# Designing a minibinder for a Roadblock/LAMTOR2 domain protein

The target is a Roadblock/LAMTOR2 domain-containing protein from Gammaproteobacteria. Its binding site spans largely nonpolar strands, a helix bearing both nonpolar and charged side chains, and neighbouring loops.

Target sequence: MGSTAGSVNAAAAITSDGMIIASVLQDGVDADRFAAMSASLLALAEREINEIQRGRLRQLLIEGTEGAVLLVQAGSDAVLAVSAEPNALIGKVFLEARRAAGKLQECLADGE

Starting sequence of the 94-residue helical binder: MSLVEKYKKRLEEYLNKPGKDFTENDLIDFLNFIIDAAENVKKELAKNPGDKDFDKLFKLLKIVFIVFEILIQSKYPDDKKLAKLIEKIKKKLQ

In silico complex, binder last:
């Protein structure tokens, strides 16, 4: 058994305005609704960070009793969402998600 | 059916499956599919540089791979077979 086996079972690339680009989500999760809610949460979190003068939003962690959702900014145009199990090594998940968000940002900038 | 639509349909089939249900073999099959798709899209772009449909498909392949790499590194972090395929794809998607 690997130390991180099963720690992430869902991920999605989303536009900043809440549209799915690509996703692998858990059964029963409505991708369009998840994307819209994620974009709304990030917009609010951005305003809060700006209000308290902490620069720009990088990411938002939403921790529940059965795991967490990490929303990572991928430039100004996209968001990478990652759903982690409760036993996940959160530090490693953050590192992987930030790397992936950087790749997503580069990919979207290339085709413009 | 166009080549672009064929690949998009196949991608949707992989994307309709819950993340927890992907076995190692499912991921090997997916990564081999991405390799084949990337090779063929690159060939078509060499013939018709700037083709908008193939450019968009190539970008979509990159994004889908980004999403799946996260899942693979989480579920199978020490799997050398998957790691080799991932490295091959990174070269193809440059």
């Amino acid at each position: 058994m690997g130390s991180t086996a099963g720690s992430v079972n869902a991920a999605a690339a989303i536009t900043s305005d809440g549209m799915i680009i690509a996703s692998v989500l858990q059964d029963g999760v409505d991708a369009d609704r998840f994307a819209a809610m994620s974009a709304s949460l990030l917009a609010l979190a951005e305003r809060e960070i700006n209000e308290i003068q902490r620069g720009r939003l990088r990411q938002l962690l939403i921790e529940g009793t059965e795991g967490a959702v990490l929303l990572v900014q991928a430039g100004s145009d996209a968001v990478l969402a990652v759903s982690a199990e409760p036993n996940a090594l959160i530090g490693k998940v953050f590192l992987e998600a930030r790397r992936a968000a950087g790749k997503l940002q580069e990919c979207l900038a290339d085709g413009e | 059916m166009s080549l672009v639509e064929k690949y998009k349909k196949r991608l949707e089939e992989y994307l309709n499956k819950p993340g927890k249900d992907f076995t190692e073999n499912d991921l090997i099959d997916f990564l081999n599919f991405i390799i084949d798709a990337a090779e063929n899209v690159k060939k078509e772009l060499a013939k018709n540089p700037g083709d908008k449909d193939f450019d968009k498909l190539f970008k979509l392949l990159k994004i889908v791979f980004i999403v799946f790499e996260i899942l693979i590194q989480s579920k199978y972090p020490d799997d050398k077979k998957l790691a080799k395929l991932i490295e091959k794809i990174k070269k193809k998607l440059q």

All structures and effects on binding here are computed, not measured. Each variant is made from, and compared with, the best design so far, called the parent sequence.

1. Q: With arginine in place of Lys20, phenylalanine in place of Leu60 and lysine in place of Ile70, would you expect a stronger or weaker binder?
A: Far weaker, by prediction, and no reliable pose emerges. In the parent sequence, Ile70 on helix 3 nestles against target Val8, Leu80, Val82 and Ala100, whereas Lys20 and Leu60 only graze the target. Burying a charge in that nonpolar patch is the likeliest problem, though the mutations are not separated.

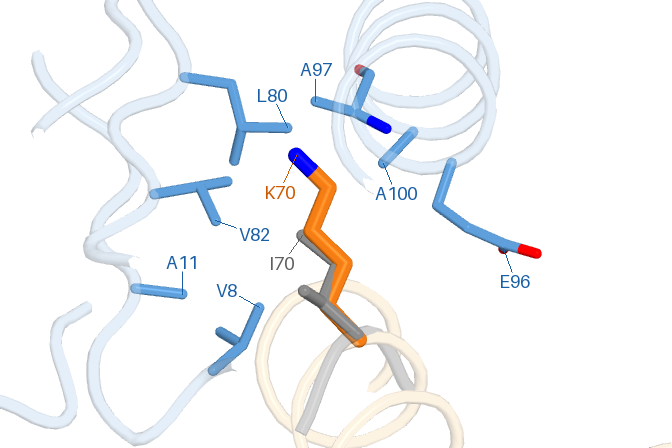
Lysine in place of Ile70, overlaid on the parent's pose near target Val8, Leu80, Val82 and Ala100, with the old side chain gray, the new orange and target residues blue. In every panel, a dashed line is a polar contact in that particular model; the description keeps to bonds found in a majority of the models.

2. Q: How does the variant with methionine in place of Lys20 fare against the target?
A: About equally, in the model. This binder loop position trades a glancing contact with target Asn9 for packing against Val24. Small contact gains and a loss elsewhere bring no clear net benefit, and Lys20 stays.

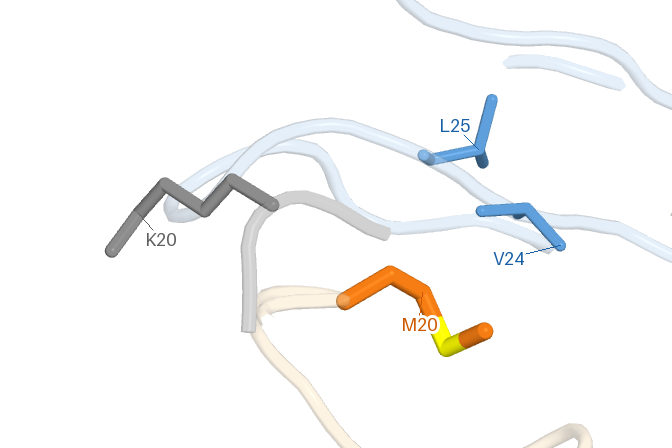
Methionine in place of Lys20 near target Val24 and Leu25, with the old binder overlaid on the new pose.

3. Q: What's the verdict on glutamine in place of Leu15?
A: Favourable: predicted binding improves greatly. Leu15, on binder helix 1, only brushes target Ser23 and Val24. Glutamine rests against Ala22 and Ser23 and hydrogen-bonds to the Ser23 backbone. Its amide probably satisfies an exposed polar group on the strand, which leucine cannot do. This variant becomes the parent sequence.

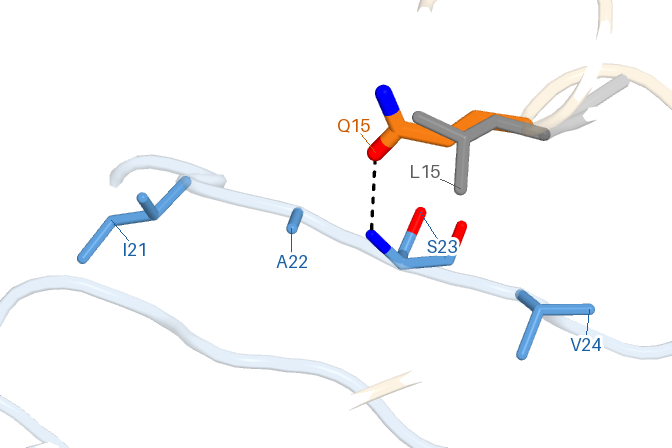
Glutamine in place of Leu15, beside target Ala22, Ser23 and Val24.

4. Q: Does putting glutamine in place of Ile66, lysine in place of Phe68 and serine in place of Leu71 weaken or strengthen the association?
A: It weakens the predicted association severely, leaving no dependable pose. On binder helix 3, Ile66 normally meets target Ala100 and Lys103, Phe68 meets Val24, and Leu71 meets Asn9 and Val24. Making all three polar probably strips away much of the helix's hydrophobic grip.

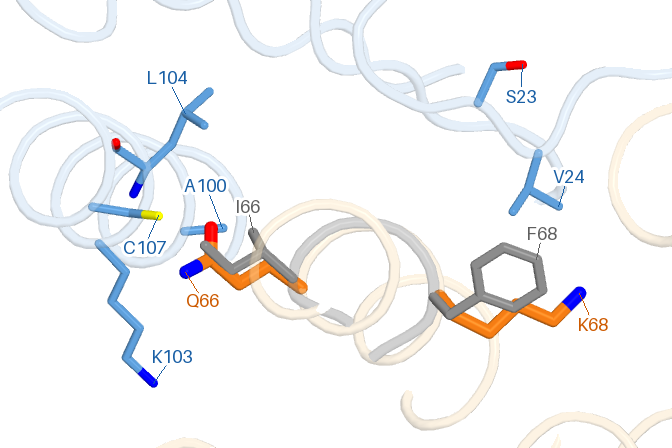
Glutamine in place of Ile66 and lysine in place of Phe68, with target Val24, Ala100 and Lys103.

5. Q: Do alanine in place of Gln15, tryptophan in place of Ile63 and tyrosine in place of Glu69 enhance binding?
A: No, predicted binding falls sharply, and the binder's placement becomes uncertain. The mutations remove the side chains that hydrogen-bond to target Ser23, fit among Ile21, Leu104 and Cys107, and form a salt bridge with Lys103, respectively. Both lost polar contacts and crowding by tryptophan could contribute.

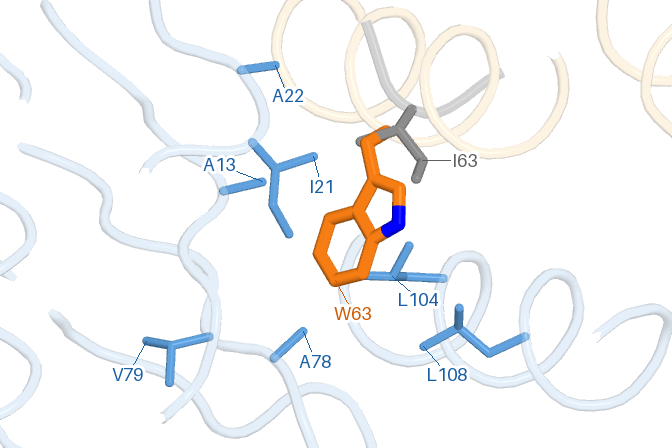
Tryptophan in place of Ile63, near target Ile21, Leu104 and Leu108.

6. Q: Which binds more tightly, the parent sequence or a variant with glycine in place of Asn48, serine in place of Asp51 and valine in place of Ile89?
A: Neither; the predictions look equivalent. The first two positions lie in a binder loop and the third on helix 4. None keeps a steady contact with the target before or after, and the mutations are not retained.

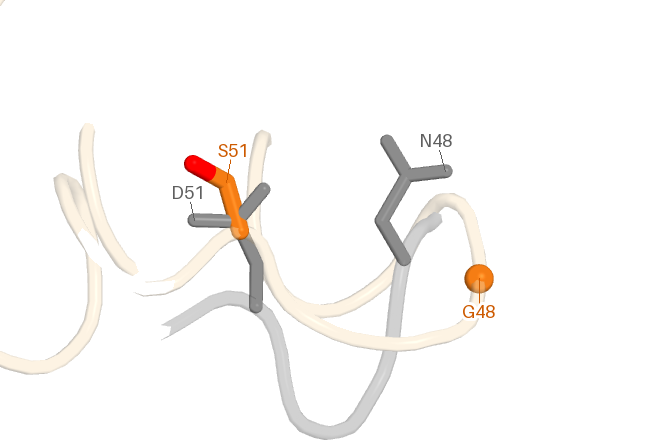
Glycine in place of Asn48 and serine in place of Asp51, with no target residue close enough to draw.

7. Q: With isoleucine in place of Leu71, would you call the result a stronger or weaker binder?
A: Neither; predicted binding is comparable. Isoleucine keeps the contacts with target Asn9 and Val24 and adds Ala10, while neighbouring binder residues gain some contacts and lose others. A similarly sized nonpolar side chain seems to serve equally well. Leu71 stays.

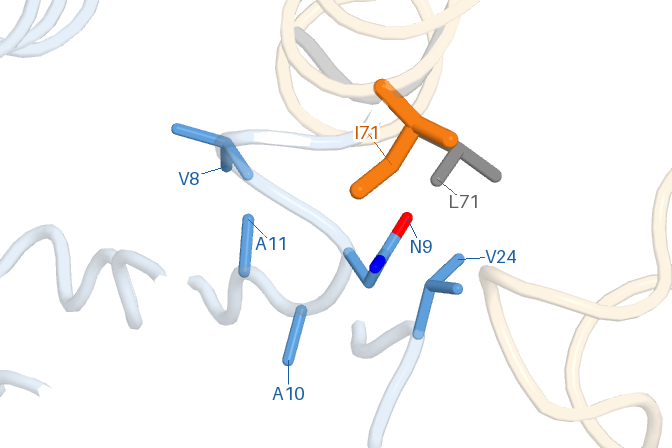
Isoleucine in place of Leu71, beside target Asn9, Ala10 and Val24.

8. Q: How does arginine in place of Lys59 fare compared with the parent sequence?
A: About equally, by computation. From binder helix 3, both side chains touch target Cys107. Arginine also reaches Leu108 and Gly111 but gives up a hydrogen bond to the Asp110 backbone, apparently an even trade. Lys59 stays.

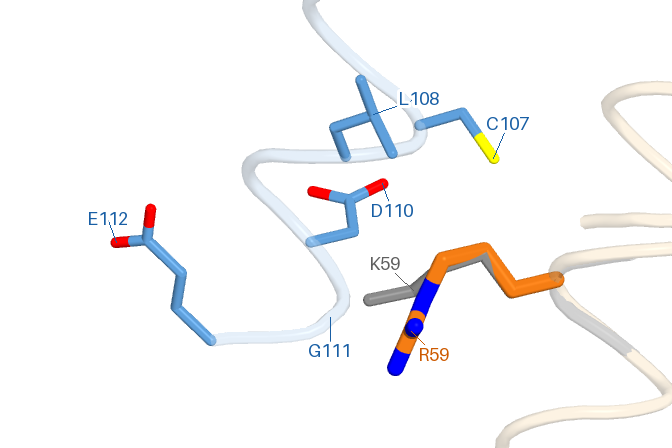
Arginine in place of Lys59, near target Cys107, Leu108, Asp110 and Gly111.

9. Q: What's the verdict on glutamate in place of Lys20, aspartate in place of Leu71 and glutamate in place of Ser74?
A: Unfavourable, with far weaker predicted binding and no trustworthy pose. In the parent sequence, Lys20 pairs with target Asp27, Leu71 lies against Asn9 and Val24, and Ser74 hydrogen-bonds to the backbone of Ser7 and Val8. Carboxylates are costly to remove from water, so they plausibly suit the close packing at positions 71 and 74 poorly.

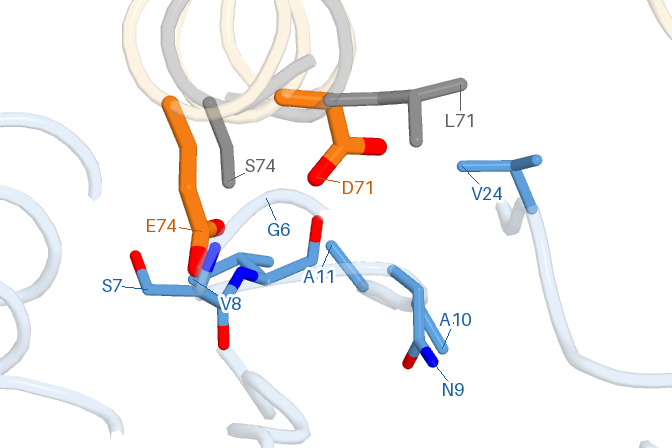
Aspartate in place of Leu71 and glutamate in place of Ser74, overlaid on the parent's pose near target Ser7, Val8, Asn9 and Val24.

10. Q: Does phenylalanine in place of Ile70 weaken or strengthen the association?
A: It weakens it greatly in the model. The ring still touches target Val8 and Val82, but exchanges Ala11, Leu80 and Ala100 for Glu96 and Ala97. Binder Val67 also loses target Ala13. Being nonpolar is apparently insufficient here: the patch seems to fit isoleucine's compact, branched shape better than a broad ring.

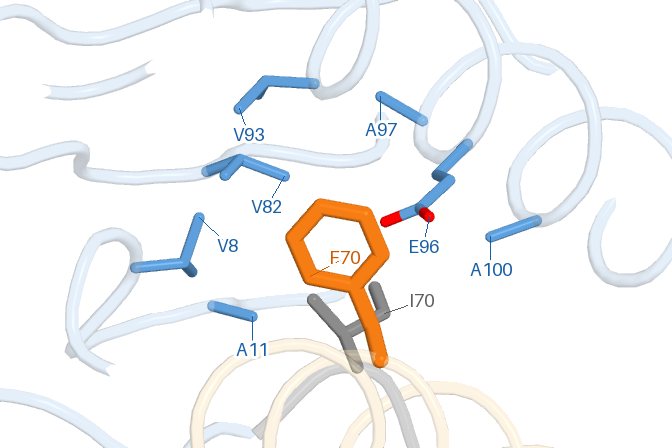
Phenylalanine in place of Ile70, among target Val8, Val82, Glu96 and Ala97.

11. Q: Do glutamate in place of Lys20, lysine in place of Asp55 and glutamine in place of Ala83 enhance binding?
A: Yes, predicted binding improves. Position 20 loses its salt bridge with target Asp27, but now lies against Gln26 and hydrogen-bonds to the Asp27 backbone. A like-charge approach between binder Asp21 and target Asp27 also disappears. Positions 55 and 83, on helices 3 and 4, make no lasting target contact, so the loop is the plausible source, though no mutation is isolated. All three carry forward.

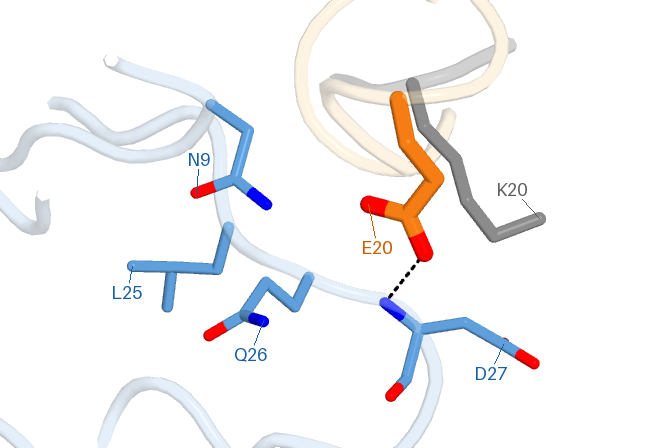
Glutamate in place of Lys20, near target Leu25, Gln26 and Asp27.

12. Q: Which binds more tightly, the parent sequence or the variant with valine in place of Lys17?
A: Neither, according to the prediction. Both side chains at this binder loop position merely skim target Val24 and Leu25, so valine probably has little surface to bury. Lys17 stays.

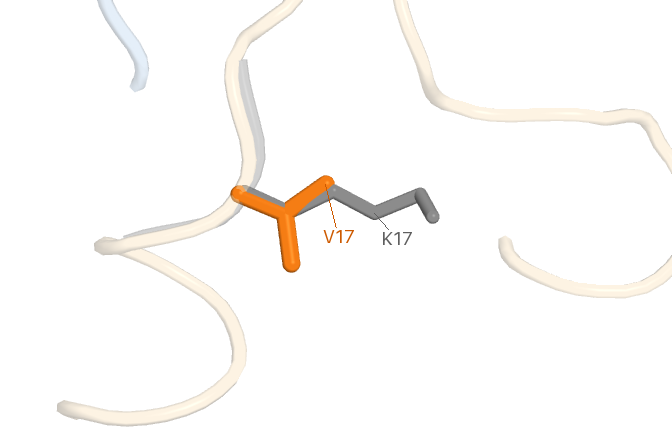
Valine in place of Lys17, with no target residue near enough to show.

13. Q: Would alanine in place of Gly19 make a stronger or weaker binder?
A: Stronger, as modelled. This binder loop residue keeps its backbone-to-backbone hydrogen bond with target Leu25 and now also packs against Val24 and Leu25. The added methyl group may fill a small gap and steady the loop. Elsewhere, binder Ile63 gains target Leu108, although Glu69 loses its salt bridge to target Lys103 and Glu20 nears the like-charged target Asp27. Ala19 joins the parent sequence.

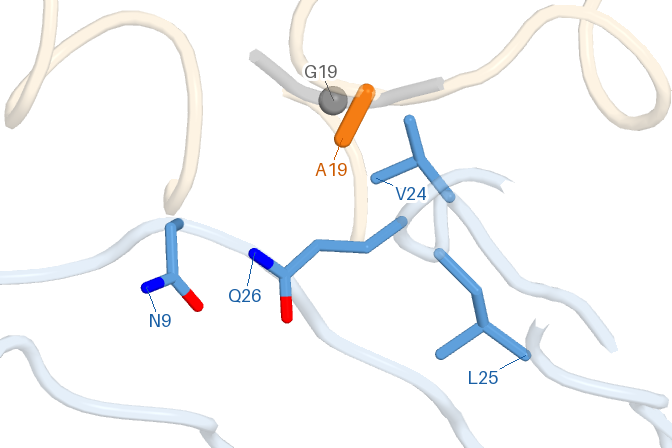
Alanine in place of Gly19, beside target Val24 and Leu25.

14. Q: How does glutamine in place of Glu20 fare against the target?
A: About equally, in the prediction. Glutamine keeps the hydrogen bond to the target Asp27 backbone, shifts its packing from Gln26 to Asp27 and removes the like-charge pairing. A negative charge therefore seems unnecessary here. Glu20 stays.

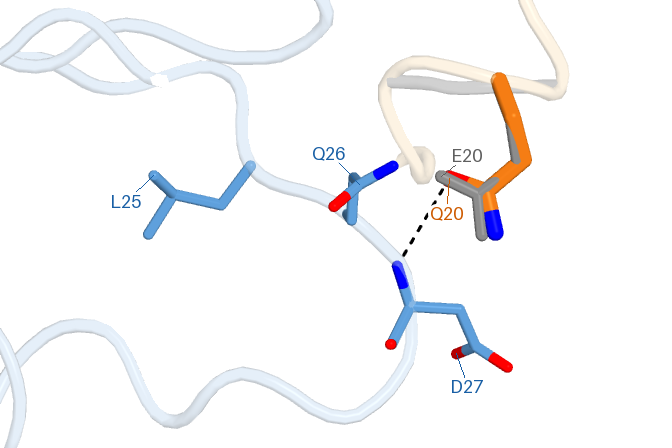
Glutamine in place of Glu20, near target Gln26 and Asp27.

15. Q: What's the verdict on glutamine in place of Lys55?
A: Neutral; predicted binding is essentially unchanged. Neither residue holds a steady target contact from this spot on helix 3, and its positive charge appears dispensable. Lys55 stays.

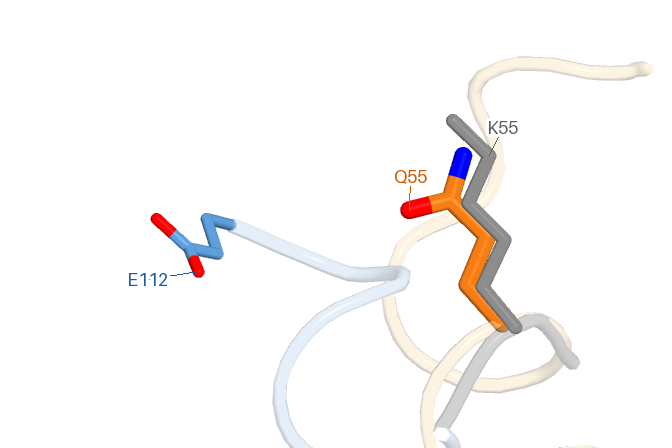
Glutamine in place of Lys55, with target Glu112.

16. Q: Does putting tyrosine in place of both Pro18 and Lys55, and tryptophan in place of Val67, weaken or strengthen the association?
A: It weakens the computed association drastically, and no convincing pose remains. Binder Pro18 normally touches target Asp27, while Val67 sits against the strand residues Ala11, Ala12, Ala13, Ala22 and Ser23. Tryptophan probably cannot fit so close to the strands, though the tyrosines may share the blame.

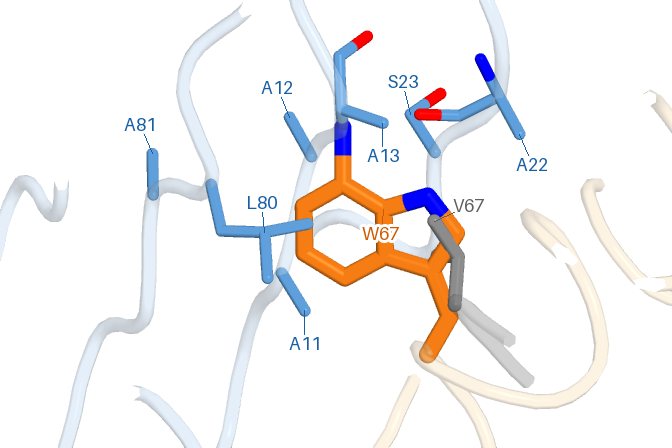
Tryptophan in place of Val67, among target Ala11, Ala12, Ala13, Ala22 and Ser23.

The best design overall is variant 13, predicted to bind far better than the start. It carries glutamine in place of Leu15, alanine in place of Gly19, glutamate in place of Lys20, lysine in place of Asp55 and glutamine in place of Ala83.

Final sequence: MSLVEKYKKRLEEYQNKPAEDFTENDLIDFLNFIIDAAENVKKELAKNPGDKDFKKLFKLLKIVFIVFEILIQSKYPDDKKLQKLIEKIKKKLQ

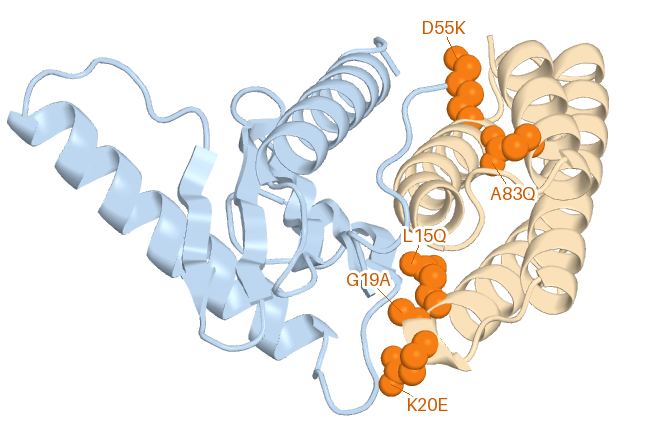
The final complex, with the target pale blue, the binder pale orange and side chains that differ from the start as orange spheres.

The predictions favour a binder whose helix 3 lays a nonpolar face across the target's strands and helix, using Ile63, Ile66, Val67, Phe68, Ile70 and Leu71. Compact aliphatic side chains appear best suited to 63, 67 and especially 70, while leucine or isoleucine serves at 71. Flanking this face, Ser74 hydrogen-bonds to target backbone and Lys62 pairs with target Asp110.

They also favour close contact with the target's stretch from Ala22 to Asp27: glutamine at binder position 15 for a backbone hydrogen bond, alanine at 19 for packing, and probably glutamate or glutamine at 20. They disfavour phenylalanine at 70 and, judging from combined mutations, tryptophan or polar and charged residues within the nonpolar face.